# Binder design against a MarR family regulator from Rhodobacterales

An arginine on a loop marks one edge of the chosen site on this MarR family winged helix-turn-helix transcriptional regulator from Rhodobacterales. The rest of the site consists mostly of helices and nearby strands, and the design set against it was a 94-residue minibinder.

Target sequence: MSSRKSRIWDAGLDHERRRWPFFWISQVNEAYMRALERRIKPIGIDAPRWRAMMSLYEEDYLSISEIAELSAVKLNTTTKVVQRMIADGLVTTRVRPTDGRVTEVCLTAEGNRLRALAVKEAAFVFEASFGKVPVEDMDRMNALLAGVLEDLRKL

Starting binder: GRYRITVTLTFELSEDPEDYTIDVAGVTVTVTFTDNGDGTWTATVTGIFDIDVAPSKEKAAAFEIAADIMDEVVDRYPELNDPRAELIIQIEKL

In silico complex, binder last:
Amino acid sequence: MSSRKSRIWDAGLDHERRRWPFFWISQVNEAYMRALERRIKPIGIDAPRWRAMMSLYEEDYLSISEIAELSAVKLNTTTKVVQRMIADGLVTTRVRPTDGRVTEVCLTAEGNRLRALAVKEAAFVFEASFGKVPVEDMDRMNALLAGVLEDLRKL
Amino acid sequence: GRYRITVTLTFELSEDPEDYTIDVAGVTVTVTFTDNGDGTWTATVTGIFDIDVAPSKEKAAAFEIAADIMDEVVDRYPELNDPRAELIIQIEKL
């Protein structure tokens, strides 16, 4: 008996979906995030916390607005995530030295420890997905995606 | 302890907003809008809150109040719930 999924594609539901790079981009991102979430949830990190923690990777101190923009998460969601992370001892706050009105957020020692554990899980997911992809192919894919993103941002 | 909490939120609004009141943590506070003259508006909410928890938990509780204020403002004015908006949270122990 033929696969129901196989017959749908063969029946001319038009494999042009699969010729659109946005189909693959969406599916890969969703699968990556689901795989990662399953692995980091047991250590107390969900997707919003992961995004906030990674926003603080390159800059030690960011405002709520800066975290929200870097993570592309709604402002109220970001605020609640940070509030909960403060309550759980994963981040702390300070007054921005250059603007006394601004509250900045940074990871605590425990927050850094949990991020390190989550990064190990992300590395596992990366190896399981991209581990067999030659470096030159990955570099080419990254360059193409970066160029497309730049063009999209002009719209 | 006793805290002054100020939340300010600046972004574009397609229509002129109106000041209004909200109730947060048992305190009635006013959301006041300032026209910045460039298509953006600044919503400002300031209140004084008595936070009755262990001292080690006061900052988290104060931040929760700020988050609740934020929710009330963006529920009324969803355009302000933009990742590019400037959000300022000031928490001052009195």
């Amino acid at each position: 008996m033929s696969s129901r999924k196989s017959r749908i594609w063969d029946a001319g539901l038009d494999h042009e979906r699969r010729r659109w790079p946005f189909f693959w981009i969406s599916q890969v991102n969703e699968a990556y995030m689901r795989a990662l979430e399953r692995r980091i949830k047991p250590i107390g990190i969900d997707a919003p916390r992961w995004r906030a923690m990674m926003s603080l990777y390159e800059e030690d101190y960011l405002s709520i607005s800066e975290i929200a923009e870097l993570s592309a998460v709604k402002l109220n969601t970001t605020t609640k995530v940070v509030q909960r992370m403060i309550a759980d001892g994963l981040v702390t706050t300070r007054v921005r030295p250059t603007d006394g009105r601004v509250t900045e957020v940074c990871l605590t020692a425990e927050g850094n420890r949990l991020r390190a554990l989550a990064v190990k899980e992300a590395a596992f997911v990366f190896e399981a997905s991209f581990g067999k992809v030659p470096v030159e192919d990955m570099d080419r894919m990254n360059a193409l995606l970066a160029g497309v993103l730049e063009d999209l941002r002009k719209l | 302890g006793r805290y002054r909490i100020t939340v300010t939120l600046t972004f574009e609004l397609s229509e002129d907003p109106e000041d209004y009141t909200i109730d947060v943590a048992g305190v009635t506070v006013t959301v006041t809008f300032t026209d910045n003259g460039d298509g953006t508006w600044t919503a400002t909410v300031t209140g004084i809150f008595d936070i009755d928890v262990a001292p080690s938990k006061e900052k988290a509780a104060a931040f929760e109040i700020a988050a609740d204020i934020m929710d009330e403002v963006v529920d009324r004015y969803p355009e302000l719930n933009d990742p590019r908006a400037e959000l300022i949270i000031q928490i001052e122990k009195l």

All structures and verdicts on binding came from prediction, and none from experiment.

In the starting model, the binder's first helix lay along the target helix bearing N76, K80, Q83 and I86. A binder loop passed the target's A68 and L75, and the binder's fifth strand ran beside the arginine, R101, and its neighbor T103. A script chose the mutations. Each candidate was built on, and compared with, the best design so far, called the template.

1. The first candidate combined K59P, A60V and F63Y in the binder's helix. K59 had grazed the target's T93, A60 had rested on its I86 and A87, and F63 had packed against its I64, V82, Q83 and I86. Predicted binding was weaker, and the starting design remained the template. P59 made no steady contact and V60 kept the alanine's partners, while Y63 held I86 but traded the others for T93 and T103. Proline and valine both suit helices poorly, and tyrosine adds a polar tip, so no single mutation could be blamed.

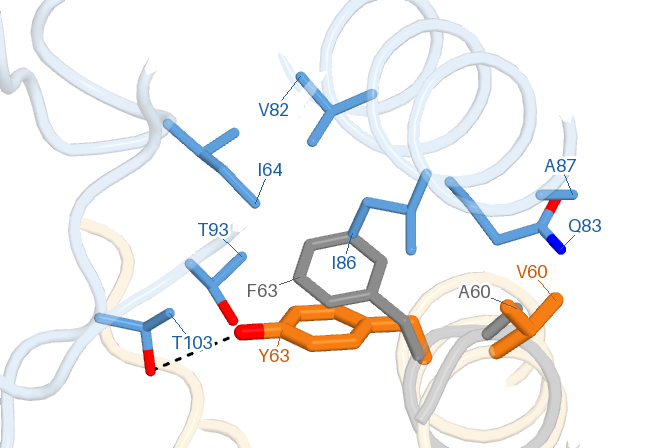
F63Y and A60V near the target's I64, Q83, I86 and A87, with old side chains in gray, new ones in orange and target residues in blue. Dashes in these pictures mark polar contacts in a single prediction; the discussion ignores those that don't recur across predictions.

2. M70Q replaced a helix methionine that had packed on the target's L75 and N76. The candidate was a better predicted binder and became the template. Q70 lay against N76 and T79 and formed a hydrogen bond to T79. The binder's N81 also gained a backbone-to-backbone hydrogen bond with the target's L75, though it lost contact with K74. An amide of about methionine's reach probably suited this polar stretch because it could pair with the threonine as well as cover it.

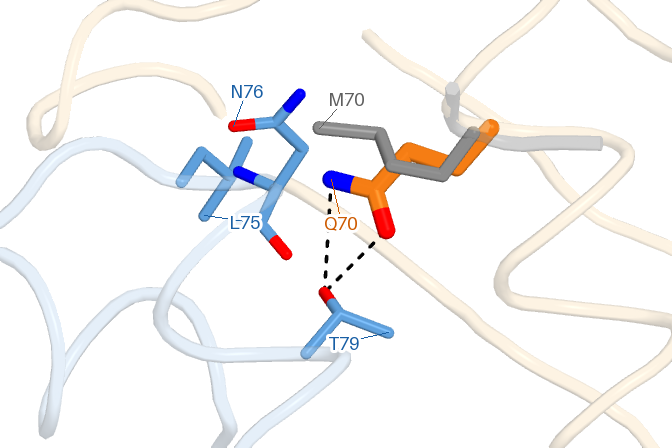
M70Q beside the target's L75, N76 and T79.

3. In the binder's loop, A85L enlarged a residue whose backbone had been hydrogen-bonded to the target's S65. The mutation was predicted to impair binding and was dropped. The S65 bond survived, but the leucine found no steady packing partner. Elsewhere, small gains along the binder's helix came with the loss of V74's contact with the target's N76. The contacts gave no clear explanation, though an exposed hydrophobic side chain may have been a liability.

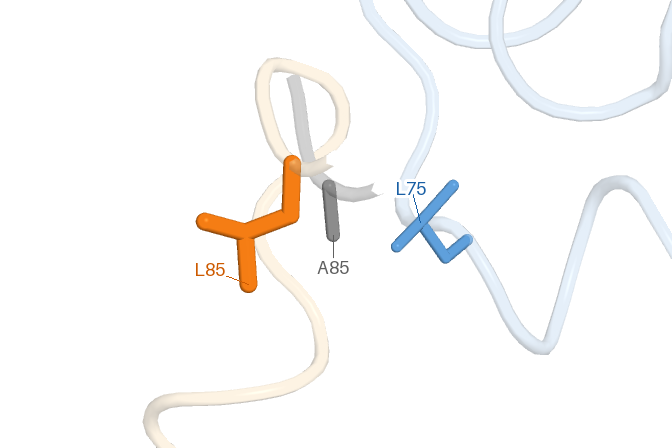
A85L near the target's L75.

4. A85Q put a polar side chain in place of the same alanine, with its backbone bond to the target's S65. This candidate was far inferior by the score and was also discarded. Q85 only brushed the target's S65 and L75, and the backbone bond was gone. Since the other changes resembled those seen with leucine, losing that bond may have accounted for the larger penalty.

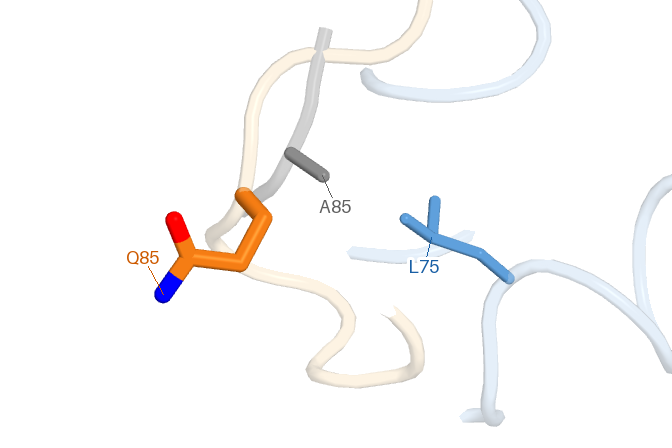
A85Q near the target's L75.

5. A67F placed an aromatic ring at a helix position where alanine had scarcely reached the target's T79. Predicted binding was much weaker, so the template stood. F67 packed on the target's I64, T79 and Q83, but the binder's A60 lost I86 and A87, and its F63 lost I64. The ring seemed to act as a wedge, making contacts of its own while prying away the earlier turns of the helix.

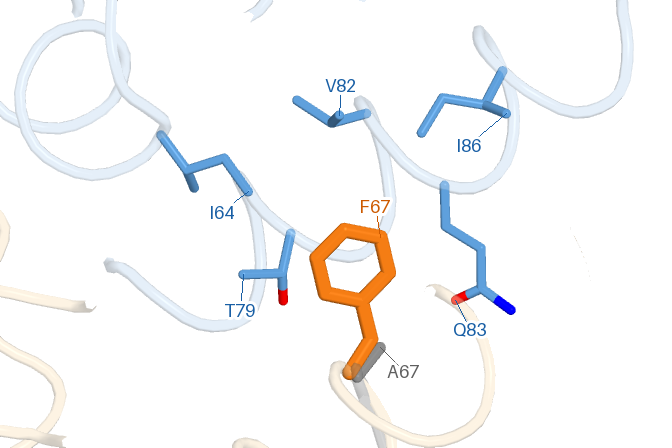
A67F among the target's I64, T79, Q83 and I86.

6. A60M lengthened a residue that had sat against the target's I86 and A87 and, in this template, made a backbone hydrogen bond to its Q83. The result was a far poorer predicted binder and was not kept. Methionine still touched I86 and A87, but the bond to Q83 disappeared. The small alanine had probably let the two helices approach closely enough to form it.

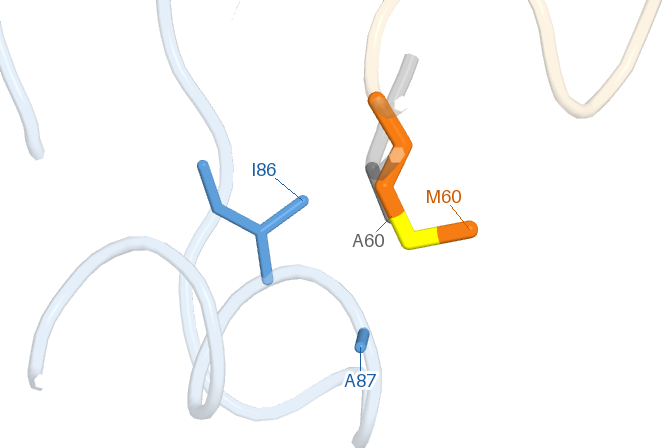
A60M facing the target's I86 and A87.

7. P83R exchanged a loop proline, which had packed on the target's A68, for a long, charged residue. Predicted binding was essentially unchanged, and proline stayed. R83 touched the target's A68 and A72 but formed no salt bridge with the nearby E69. The position appeared to have room for a larger side chain without rewarding it.

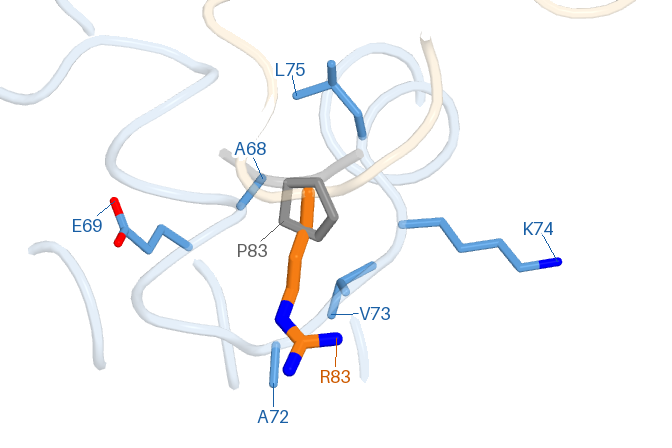
P83R near the target's A68, E69 and A72.

8. With A60Q, glutamine replaced the alanine that had touched the target's I86 and A87 and bonded through its backbone to Q83. The mutation was predicted to weaken binding and was set aside. Like methionine, Q60 kept the packing and lost the hydrogen bond, and new bonds from the binder's K59 and I89 did not compensate. That polar and nonpolar replacements both fared worse suggested that size was the main difficulty.

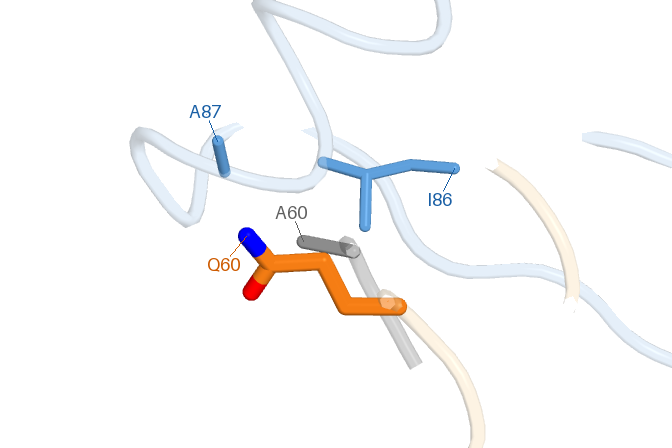
A60Q facing the target's I86 and A87.

9. On the binder's fifth strand, I88W replaced an isoleucine that had leaned on the target's R101. The candidate was inferior by the score, leaving the template as it was. W88 packed on the target's R101 and V102 and hydrogen-bonded to the backbone of R101, so the contacts did not explain the decline. Isoleucine branches at its beta carbon, which favors strand geometry, and that support may have mattered more than the added contacts.

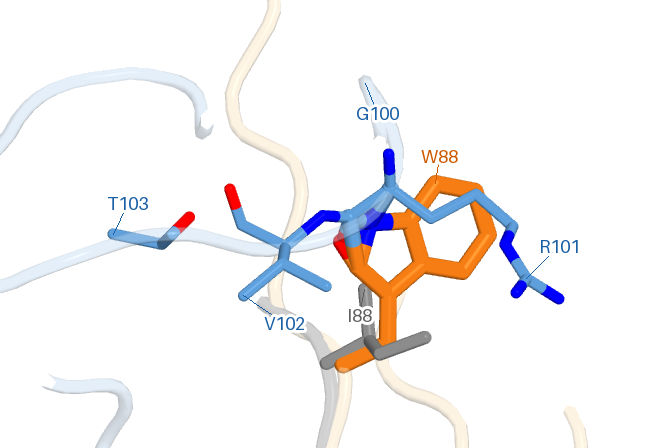
W88, introduced by I88W, beside the target's R101 and V102.

10. I89T altered the next strand residue, whose backbone had been hydrogen-bonded to the target's T103. It was predicted to impair binding severely and was rejected. The binder could no longer be placed on the target with confidence, so no new contacts could be read. Threonine keeps the branching but is smaller and more polar, which suggested that hydrophobic bulk here supported the strand or its seating on the target.

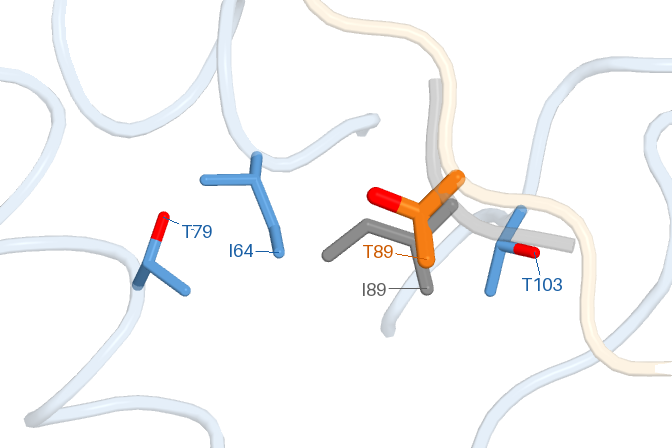
I89T with the target's I64, T79 and T103.

11. F63M removed a helix ring that, in this template, had contacted the target's I64, Q83, I86, T93 and T103. Predicted binding was stronger, and the candidate became the new template. M63 kept I64, Q83 and I86 and released the two threonines. The binder's K59 gained hydrogen bonds to the target's T92 and the backbone of T93, and its I89 paired backbone to backbone with T103. A flexible hydrophobic chain probably fitted this patch better than a rigid ring and let its neighbors settle.

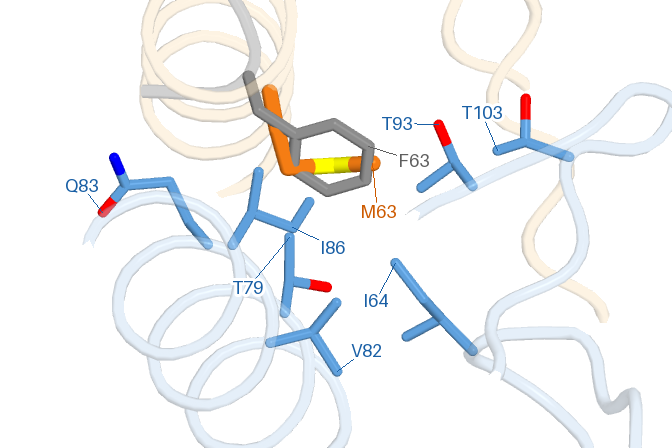
F63M among the target's I64, Q83, I86, T93 and T103.

12. K59I, Q70W and I89N were made together. K59 had been hydrogen-bonded to the target's T92 and T93, Q70 had touched its N76 and bonded to T79, and I89 had made backbone bonds with its T103. The combination was a much poorer predicted binder and was abandoned. No reliable binding arrangement emerged. The mutations removed two hydrogen-bonding side chains and again made position 89 polar. The last change echoed I89T, but the effects could not be separated.

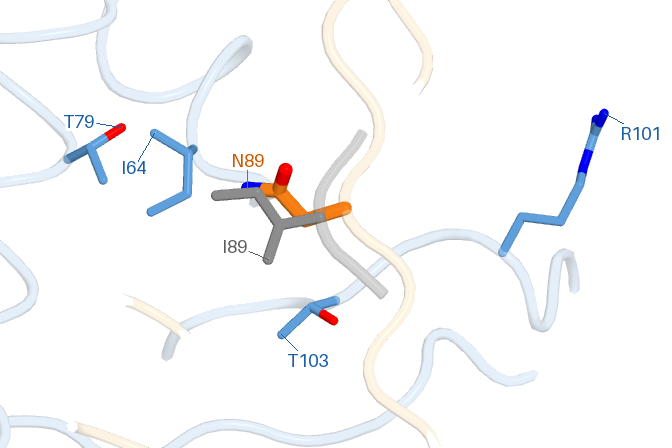
I89N with the target's I64, T79, R101 and T103.

13. The next candidate carried A67Q, L87I and I88N. A67 had lightly touched the target's T79 and K80, L87 had packed on its I64 and L75 with a backbone bond to S65, and I88 had rested on its R101. Predicted binding was far weaker, and none of the three was retained. Again the model gave no trustworthy placement. Crowding at 67, a reshaped side chain at 87 and a poor strand former at 88 were all plausible causes.

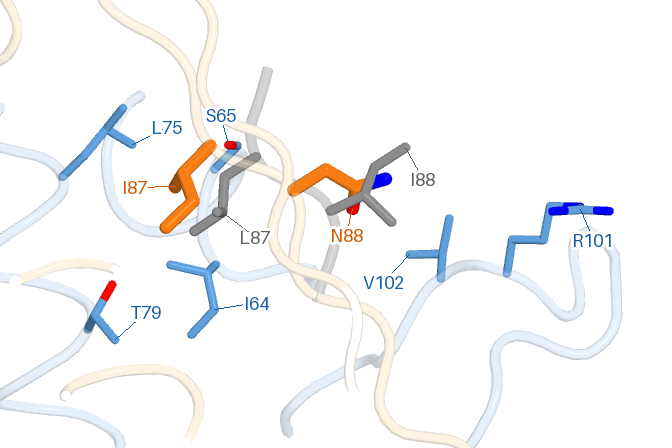
L87I and I88N near the target's I64, S65, L75 and R101.

14. A66V, A85N and Q90E changed the helix, loop and strand at once. A66 had made no lasting contact, A85 by now only skimmed the target's S65 and L75, and Q90 had packed on its R101. Together they were predicted to improve binding, and all three entered the template. V66 packed on the target's T79, as the binder's M63 now did too, and N85 restored the backbone bond to S65. E90 lay on R101 without a salt bridge. Valine may have filled a gap, and asparagine, which readily adopts turn conformations, may have suited the loop better than leucine or glutamine had. None was tested alone.

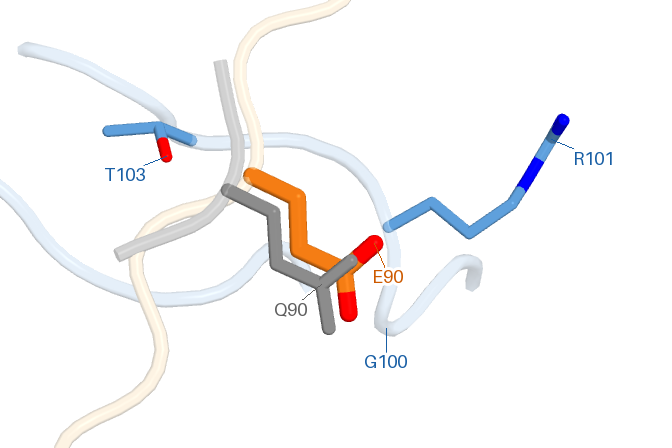
Q90E beside the target's G100, R101 and T103.

15. E90Q reversed one of those mutations, removing the charge from a glutamate that had packed on the target's R101. The candidate was about level by the score, so the template kept E90. Glutamine rested on R101 just as glutamate had. The charge evidently added little, and the preceding gain more likely came from A66V, A85N or both.

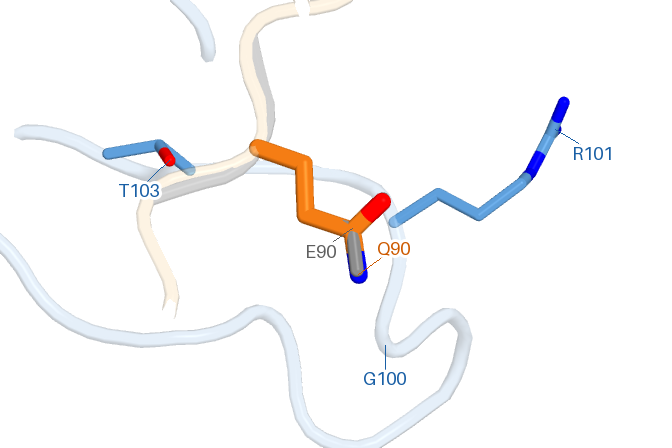
E90Q beside the target's G100, R101 and T103.

The best design overall was candidate 14, which carried F63M, A66V, M70Q, A85N and Q90E. It was a far better predicted binder than the starting design, and its interface was modelled with confidence.

Final binder: GRYRITVTLTFELSEDPEDYTIDVAGVTVTVTFTDNGDGTWTATVTGIFDIDVAPSKEKAAAMEIVADIQDEVVDRYPELNDPRNELIIEIEKL

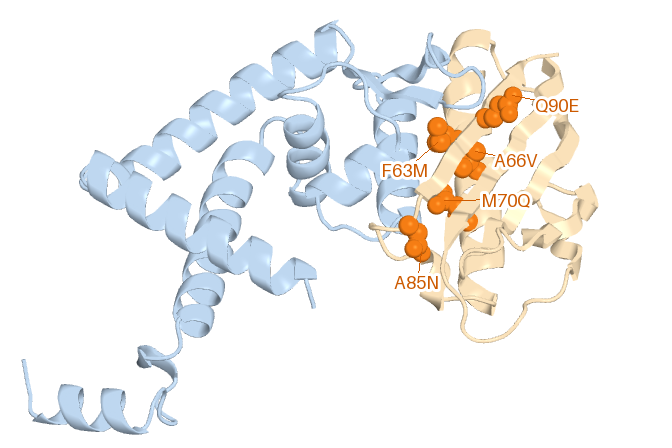
The whole final complex, with the target in pale blue, the binder in pale orange and side chains that differ from the start as orange spheres.

The predictions favored a binder helix that lay close to the target, with small alanines at 60 and 67 and a flexible methionine at 63 against the target's I64, Q83 and I86. Polar side chains flanked this patch: the binder's K59 reached the target's T92 and T93, and Q70 bonded to its T79. D71 and N81, never varied, held the target's N76, with D71 also forming a salt bridge to K80. Valine at 66 and asparagine at 85 were favored as a pair.

Along the strand, the models favored keeping L87, I88 and especially the hydrophobic I89, with backbone hydrogen bonds to the target's S65 and T103. Positions 83 and 90 tolerated the alternatives tried. The changes to avoid were added bulk at 60 or 67, leucine or glutamine at 85, tryptophan at 88 and a polar side chain at 89. Extra contacts from a larger residue did not by themselves strengthen predicted binding.